# A nanobody against a methionine sulfoxide reductase, one side chain at a time

A proline, its side chain closed into a rigid ring, sits in a surface loop of peptide-methionine (R)-S-oxide reductase. Together with nearby charged and hydrophobic residues, it forms the site for the nanobodies compared here. Every structure and outcome below is computed, and nothing has been measured in an experiment.

The target sequence: MAGINKSDEEWRAVLTKEQFRVLRQKGTEAPGTGEYDHHFANGVYTCAACDAPLYKSDTKFDSGCGWPAFFDAIPGAIKRNEDFSYGVIRTEIVCTNCGGHLGHVFKGESITAKYATHERHCVNSISLKFNQ

The starting nanobody: QVQLQESGGGLVQAGGSLRLSCAASGSTSGIDYMGWYRQAPGKEREFVAAIVGNTITVYRDSVKGRFTISRDNAKNTVYLQMNSLKPEDTAVYYCAARQRLGLRFSDYWGQGTQVTVSS

Modelled complex:
């Protein structure tokens, strides 16, 4: 059994309603509303559900999209799932430790051409906590 | 390039303690993340604890209060003190490190050390 294993009822007992909607039900927070959208302090972003480290602040950049954006993740931090939406393949990213939905990764965009990964990890702010 | 070597694993009864070490060697400048992960048979690798920038520590919930991560920069070594061990802690424990050189990141993993907790 991979990572943390809790039922939906157990998750509801420890997450806020909005955290549950995003992390467990694959919801998306409204653009420009998240605590970490325009947040650039030095530190580590961790999973709001399970505290696993996900992103270092030095990989965060301003993509202008209305959600926190990162060009790389901490080793072993995220797991990728392919999905199809309206004829477009998007790659969902989840926390490896608890399976919580984080958002999506986009590859090959001009805004990320200068980064070795050539990736934008578009992450819901409600899925994150920040540690300094 | 960086090599990571874990040590300190073994067999211990429930309630006991072990101290794991992970020594980094080679071209170690720029290492600013070191962490511990574990993998039980038939399961995916999971996060245990990490230290970032020598001061920020992060733990998975189930080990908080039982495990302590620390780093000795002079030795390029990270330690995981594991107290009050439970059979559920049985796994191969892997060390991971991230090296930052400008905008380039390189990730390194050790080969693992077995921890077995008997009831």
């Amino acid at each position: 059994m991979a990572g943390i294993n809790k039922s939906d009822e157990e998750w509801r007992a420890v997450l806020t309603k909005e955290q549950f909607r995003v992390l467990r039900q694959k919801g998306t927070e409204a653009p420009g509303t998240g605590e970490y959208d325009h947040h650039f302090a030095n530190g580590v972003y961790t999973c709001a559900a399970c505290d696993a480290p996900l992103y270092k602040s030095d990989t965060k950049f301003d993509s202008g999209c209305g959600w926190p954006a990162f060009f790389d993740a901490i080793p072993g931090a995220i797991k990728r799932n392919e999905d199809f939406s309206y004829g477009v393949i998007r790659t969902e990213i989840v926390c490896t430790n608890c399976g919580g939905h984080l958002g999506h990764v986009f590859k090959g965009e001009s805004i990320t051409a200068k980064y070795a990964t050539h990736e934008r990890h578009c992450v819901n702010s409600i899925s994150l906590k920040f540690n300094q | 390039q960086v090599q990571l070597q874990e040590s300190g694993g073994g067999l211990v009864q429930a309630g006991g303690s072990l101290r794991l070490s992970c020594a980094a060697s080679g071209s170690t400048s720029g290492i600013d993340y070191m962490g511990w992960y574990r993998q039980a048979p038939g399961k995916e690798r999971e996060f245990v604890a990490a230290i970032v920038g020598n001061t920020i520590t992060v733990y998975r919930d189930s080990v908080k209060g039982r495990f302590t991560i620390s780093r000795d920069n002079a030795k390029n070594t990270v330690y995981l003190q594991m107290n009050s061990l439970k059979p559920e802690d049985t796994a191969v424990y892997y060390c991971a490190a991230r090296q930052r050189l400008g905008l380039r990141f390189s990730d390194y993993w050790g080969q693992g050390t077995q921890v077995t907790v008997s009831s």

Numbering runs sequentially along each chain and follows no antibody scheme. Each mutant makes one edit to the template, meaning the best nanobody so far.

## CDR3 and the target's Asp58

The first edit puts lysine in place of Arg100 in CDR3, the nanobody's third binding loop. The starting design cannot be placed reliably on the target, so the arginine's contacts are unknown. The resulting mutant is predicted to bind more tightly and becomes the template. Lys100 lies against the target's Asp58 and forms a salt bridge with it. Both side chains are positive, so the difference probably lies in shape, with lysine's compact tip fitting more easily than arginine's broad one.

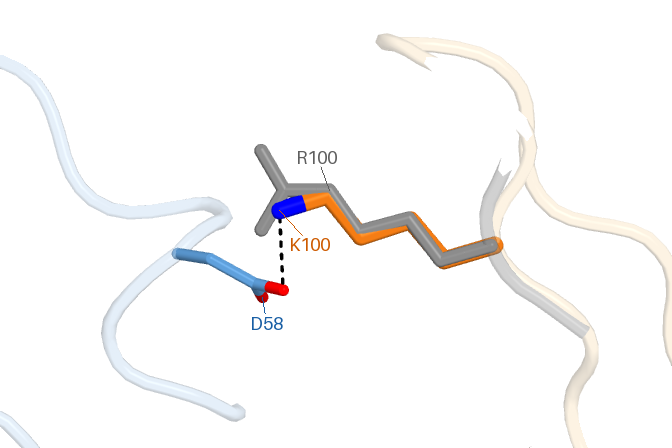
Lysine in place of Arg100 beside the target's Asp58, with the old side chain gray, the new one orange and target residues blue. Dashes in these pictures mark polar contacts in a single prediction; only those that persist from model to model count as bonds in the text.

## CDR2 and the end of the target chain

Next comes tryptophan in place of Ile56, a CDR2 residue that rests on the target's Gln132. Relative to the template, predicted binding deteriorates sharply. No dependable bound arrangement remains, perhaps because the double ring is too large for this spot.

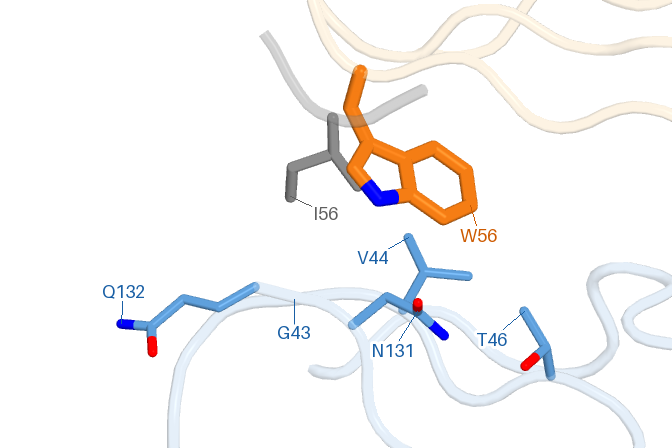
Tryptophan in place of Ile56, with the target's Val44, Asn131 and Gln132.

Threonine in place of Ile56 changes the same contact with the target's Gln132. Set against the template, this mutant is a weaker predicted binder, though the loss is smaller than with tryptophan. Its placement is also uncertain. Threonine branches like isoleucine but is shorter and polar, which suggests that the position suits a medium-sized hydrophobic residue. Ile56 stays.

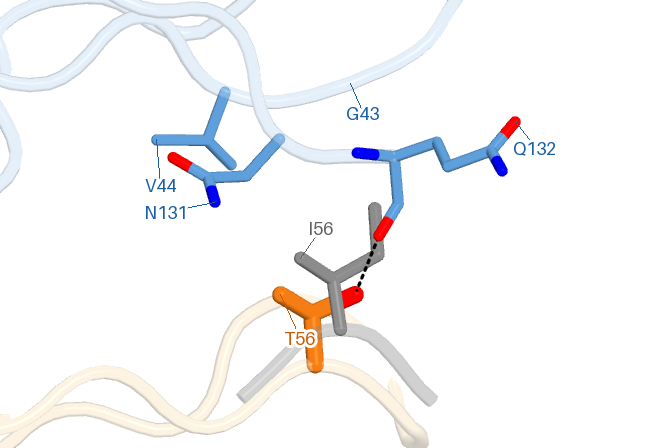
Threonine in place of Ile56, with the target's Gly43, Val44 and Gln132.

## CDR1 and the target's prolines

In CDR1, histidine goes in place of Tyr33, whose ring touches the target's Pro53, Ile74 and Pro75. Per the model, this edit probably lowers affinity a great deal, and the mutant has no convincing position on the target. Aromatic rings stack well on proline, and the smaller, more polar histidine may cover this patch poorly. The template keeps Tyr33.

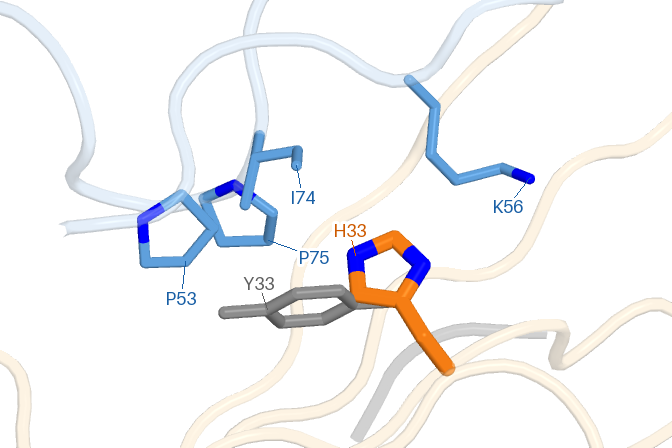
Histidine in place of Tyr33, laid onto the template's pose near the target's Pro53, Ile74 and Pro75.

## Back at the target's Asp58

Asparagine in place of Lys100 edits the residue that touches the target's Asp58 and pairs with its charge. The result is predicted to bind about as tightly as the template. Asn100 makes a hydrogen bond to the same aspartate, so a well-placed polar group may be enough here, even without a charge. Lys100 is retained.

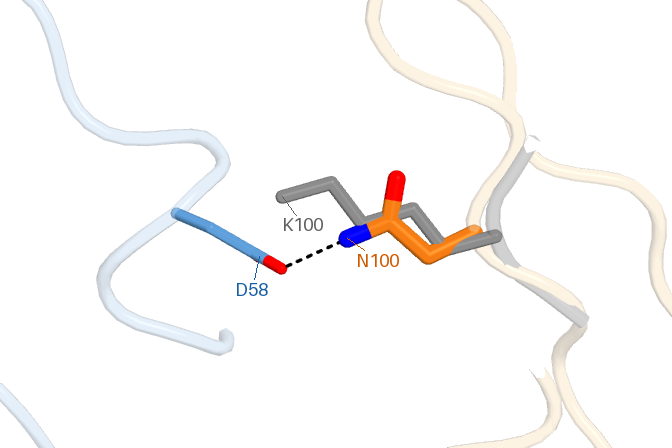
Asparagine in place of Lys100, beside the target's Asp58.

## CDR2 and the target's Gly43

Leucine in place of Gly53 adds a side chain where CDR2 has no steady contact with the target. Modelled binding improves, and this mutant becomes the template. Leu53 settles against the target's Gly43, while the nanobody's Val58 moves its contact from the target's Thr46 to Pro53. A glycine leaves the target's backbone exposed, and leucine plausibly helps by covering it.

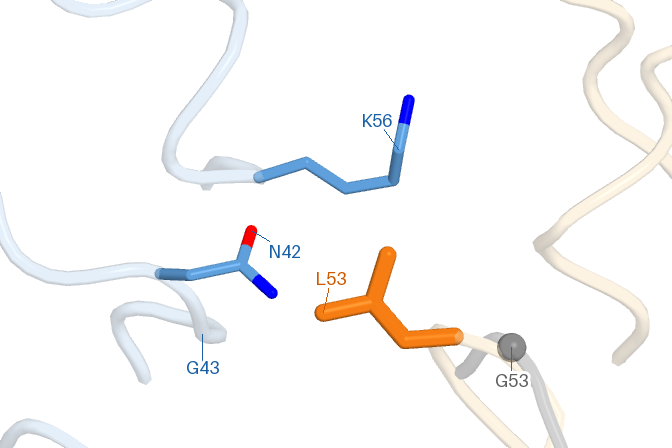
Leucine in place of Gly53, with the target's Asn42, Gly43 and Lys56.

## CDR3 along the target's Phe71 and Pro75

Tyrosine in place of Phe105 adds a hydroxyl to a ring that lies against the target's Asp58, Thr59 and Phe71. Compared with the template, this mutant is a much weaker predicted binder, with no trustworthy bound structure. The hydroxyl may be hard to accommodate in this template, but there are no contacts to confirm that. Phe105 stays.

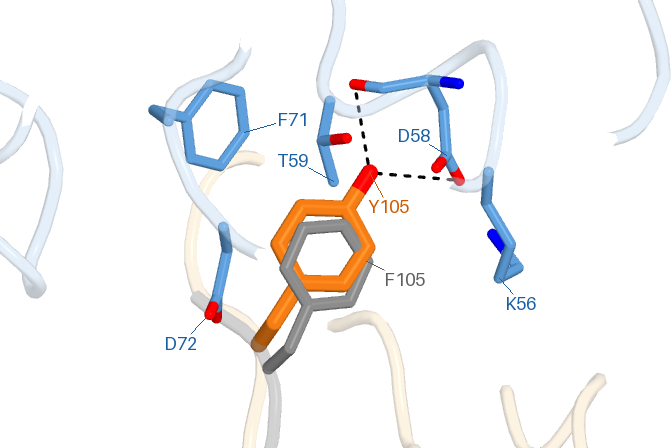
Tyrosine in place of Phe105, with the target's Asp58, Thr59 and Phe71.

Two positions along, tryptophan goes in place of Asp107, which touches the target's Pro75. The model expects a steep fall in affinity and can no longer place the nanobody with confidence. Although tryptophan often pairs well with proline, there may be too little room here.

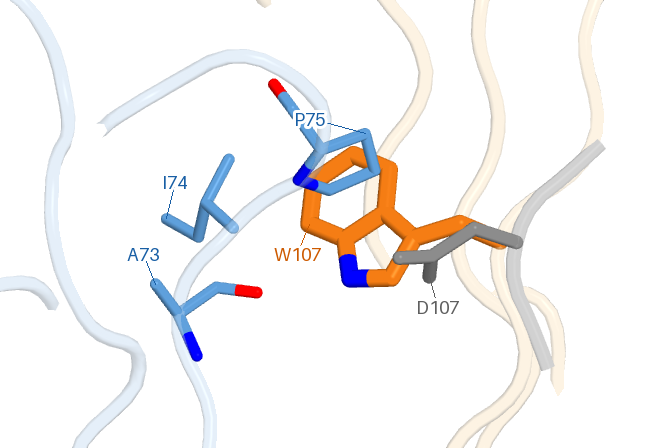
Tryptophan in place of Asp107, laid onto the template's pose near the target's Ala73, Ile74 and Pro75.

Tyrosine in place of Asp107 offers the target's Pro75 a single ring with a polar tip. This mutant is predicted to bind far more loosely than the template, and its position is unresolved. A hydroxyl on a large ring appears to be a poor substitute for a short acid.

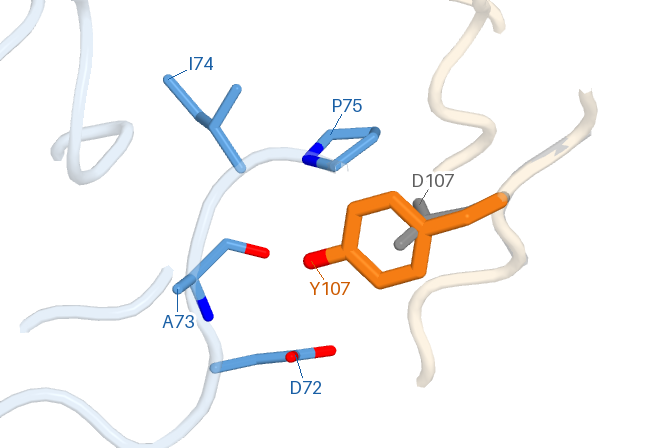
Tyrosine in place of Asp107, laid onto the template's pose near the target's Asp72 and Pro75.

Isoleucine in place of Asp107 brings a branched hydrocarbon to that same proline contact. Computed binding deteriorates severely, again without a reliable complex. All three replacements add bulk and remove a negative charge, so either change could be responsible. The template keeps Asp107.

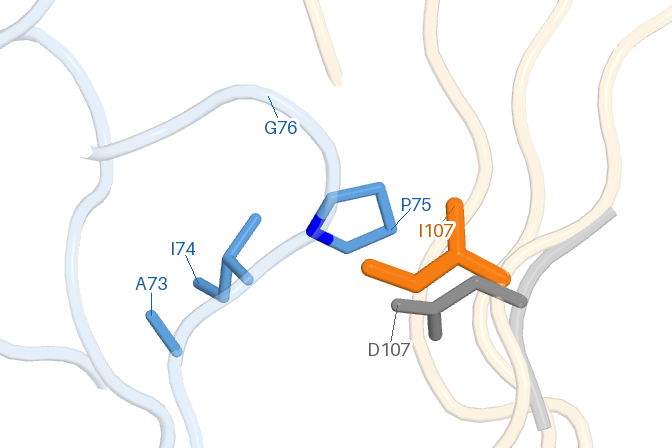
Isoleucine in place of Asp107, laid onto the template's pose near the target's Ile74, Pro75 and Gly76.

## Around the target's Lys56

In CDR1, glutamate goes in place of Asp32, which forms a salt bridge with the target's Lys56 and sits near the like charge of the target's Asp58. Set against the template, the mutant is a weaker predicted binder. Glu32 keeps both charge interactions. Elsewhere, the nanobody's Val52 loses touch with the target's Lys56, and the nanobody's Glu44 meets the target's Ala2. The longer acid may shift the nanobody, though the contacts give no clear explanation. Asp32 stays.

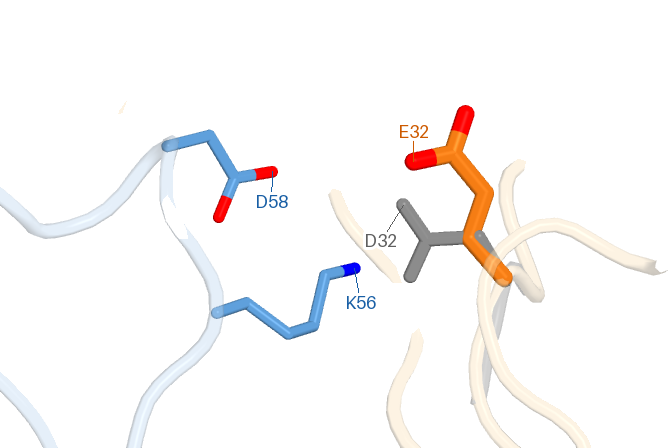
Glutamate in place of Asp32, with the target's Lys56 and Asp58.

Glutamine in place of Arg98 edits a well-connected CDR3 residue. On the target, the arginine forms a salt bridge with Asp72, hydrogen-bonds to the Ala73 backbone, touches Pro75 and lies close to the positive Lys56. Per the model, this edit probably boosts affinity by a large margin, and it joins the template.

Gln98 gives up the salt bridge, keeps the backbone and proline contacts, and hydrogen-bonds to the target's Lys56. The nanobody's Leu53 and Phe105 now also press against that lysine, while its Val58 leaves the target's Pro53. The likely benefit is that a repulsion becomes a hydrogen bond, letting the loops close around the lysine.

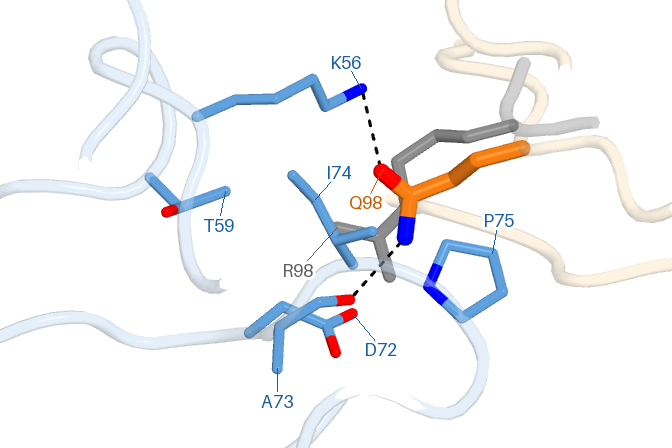
Glutamine in place of Arg98, with the target's Lys56, Asp72, Ala73 and Pro75.

Glutamate in place of Gln98 puts an acid of similar shape at these contacts with the target's Lys56, Ala73 and Pro75. The resulting nanobody is predicted to bind more loosely than the template. Glu98 forms a salt bridge with the lysine and still touches the proline, but it loses the backbone hydrogen bond and sits near the target's negative Asp72. The nanobody's Arg104 also parts from the target's Ala116. Between a lysine and an aspartate, either charge probably meets some repulsion, which a neutral amide avoids. Gln98 stays.

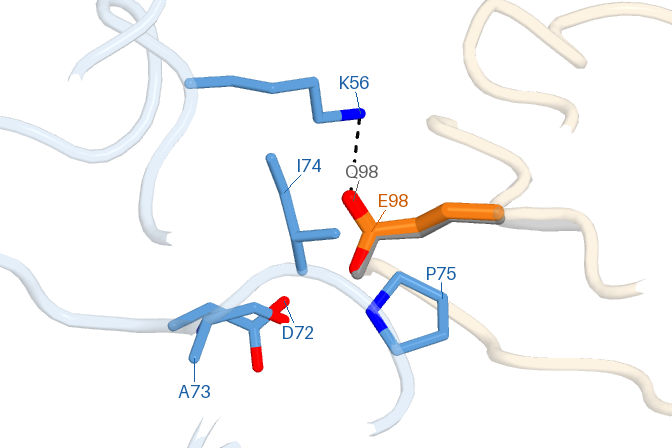
Glutamate in place of Gln98, with the target's Lys56, Asp72 and Ala73.

## Across CDR3

Leucine in place of Asp107 revisits the contact with the target's Pro75, now with Gln98 in the template. Predicted binding deteriorates drastically, and no credible complex emerges. Since the aspartate makes no salt bridge to the target, its value may lie in its small size or in shaping CDR3. It is retained.

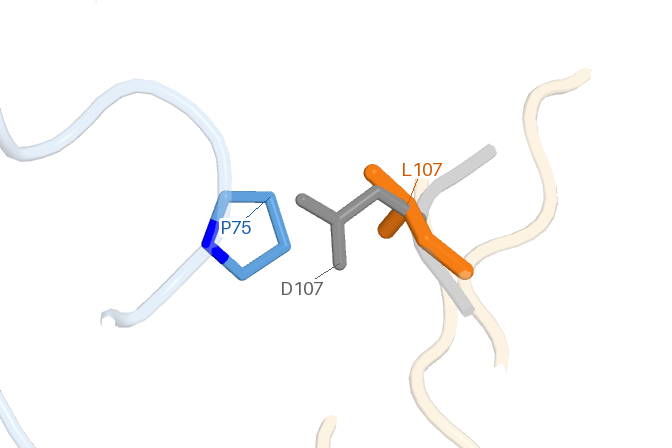
Leucine in place of Asp107, beside the target's Pro75.

Asparagine in place of Arg104 shortens and neutralizes a residue that leans on the target's Ala116. This mutant and the template are roughly equivalent predicted binders. Asn104 touches the same alanine, so the contact seems to need neither length nor charge. The template is unchanged.

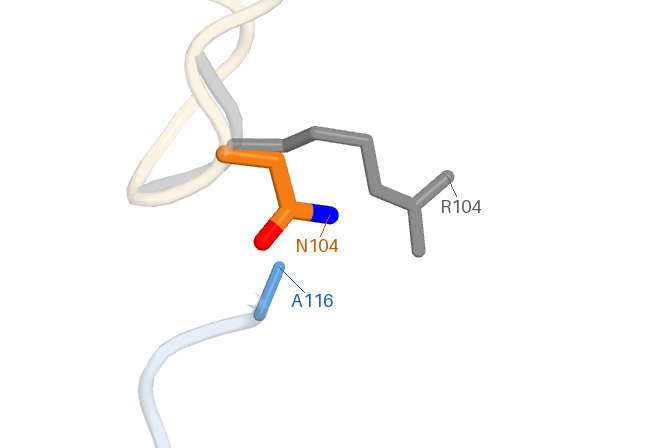
Asparagine in place of Arg104, beside the target's Ala116.

Tryptophan goes in place of Ala97, which only grazes the target's Pro75. According to the model, affinity probably changes little. Trp97 also just brushes the proline, although the nanobody's Asp32 gains a close contact with the target's Lys56. The added bulk presumably points away from the interface. Ala97 stays.

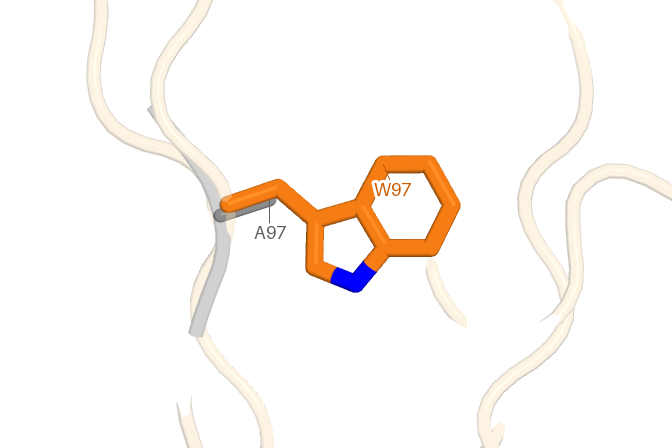
Tryptophan in place of Ala97, with no target residue near enough to be drawn.

Tyrosine in place of Phe105 returns in the current template, where the ring touches the target's Lys56 as well as Asp58, Thr59 and Phe71. This time the mutant is predicted to bind about as tightly as the template. Tyr105 keeps those contacts and hydrogen-bonds to the target's Asp58, but it is not carried forward. The two tyrosine mutants differ only at position 98, so Gln98 apparently lets the interface tolerate the hydroxyl.

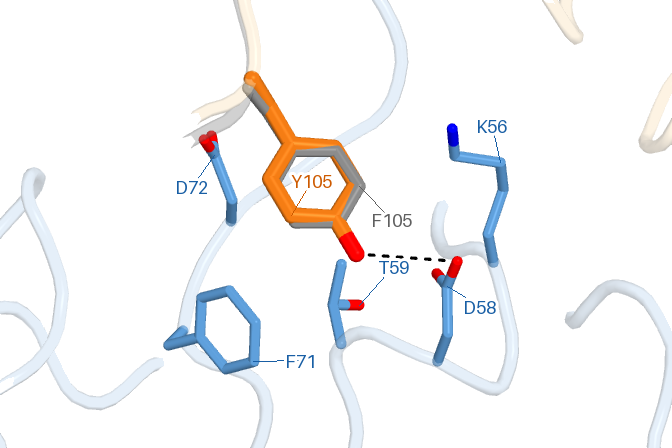
Tyrosine in place of Phe105, with the target's Lys56, Asp58, Thr59 and Phe71.

## The whole interface

The best design carries leucine in place of Gly53, glutamine in place of Arg98 and lysine in place of Arg100. Its predicted binding is far better than that of the starting nanobody, and its interface is modelled with confidence.

Its sequence: QVQLQESGGGLVQAGGSLRLSCAASGSTSGIDYMGWYRQAPGKEREFVAAIVLNTITVYRDSVKGRFTISRDNAKNTVYLQMNSLKPEDTAVYYCAAQQKLGLRFSDYWGQGTQVTVSS

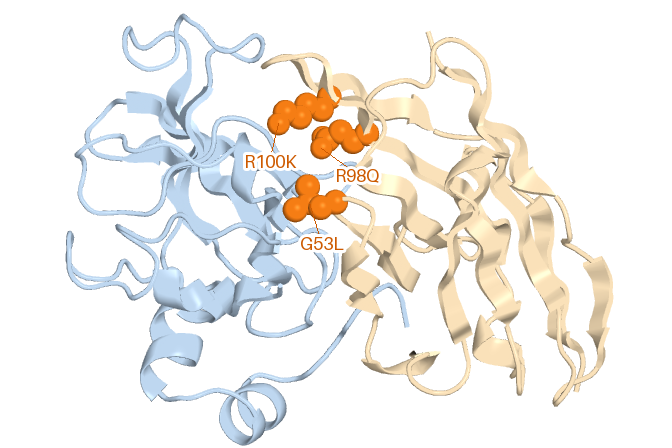
The final complex, with the target pale blue, the nanobody pale orange and the side chains that differ from the start as orange spheres.

The predictions favor a binder that surrounds the target's Lys56 and covers its Pro75. Around the lysine, that means a neutral amide at nanobody position 98, a short acid at 32, leucine at 53 and an aromatic ring at 105, where phenylalanine is the safer choice. At the proline, the preferred nanobody residues are Tyr33 and Asp107, joined by the framework's Tyr37 and Trp109, which are not varied here. Lysine or asparagine at position 100 suits the target's Asp58, and isoleucine at position 56 suits the patch by the target's Gln132. Positions 97 and 104 each tolerate the one replacement tried.

The predictions argue against arginine or glutamate at nanobody position 98, arginine at 100, a longer acid at 32, histidine at 33, tryptophan or threonine at 56, and aromatic or branched hydrophobic residues at 107.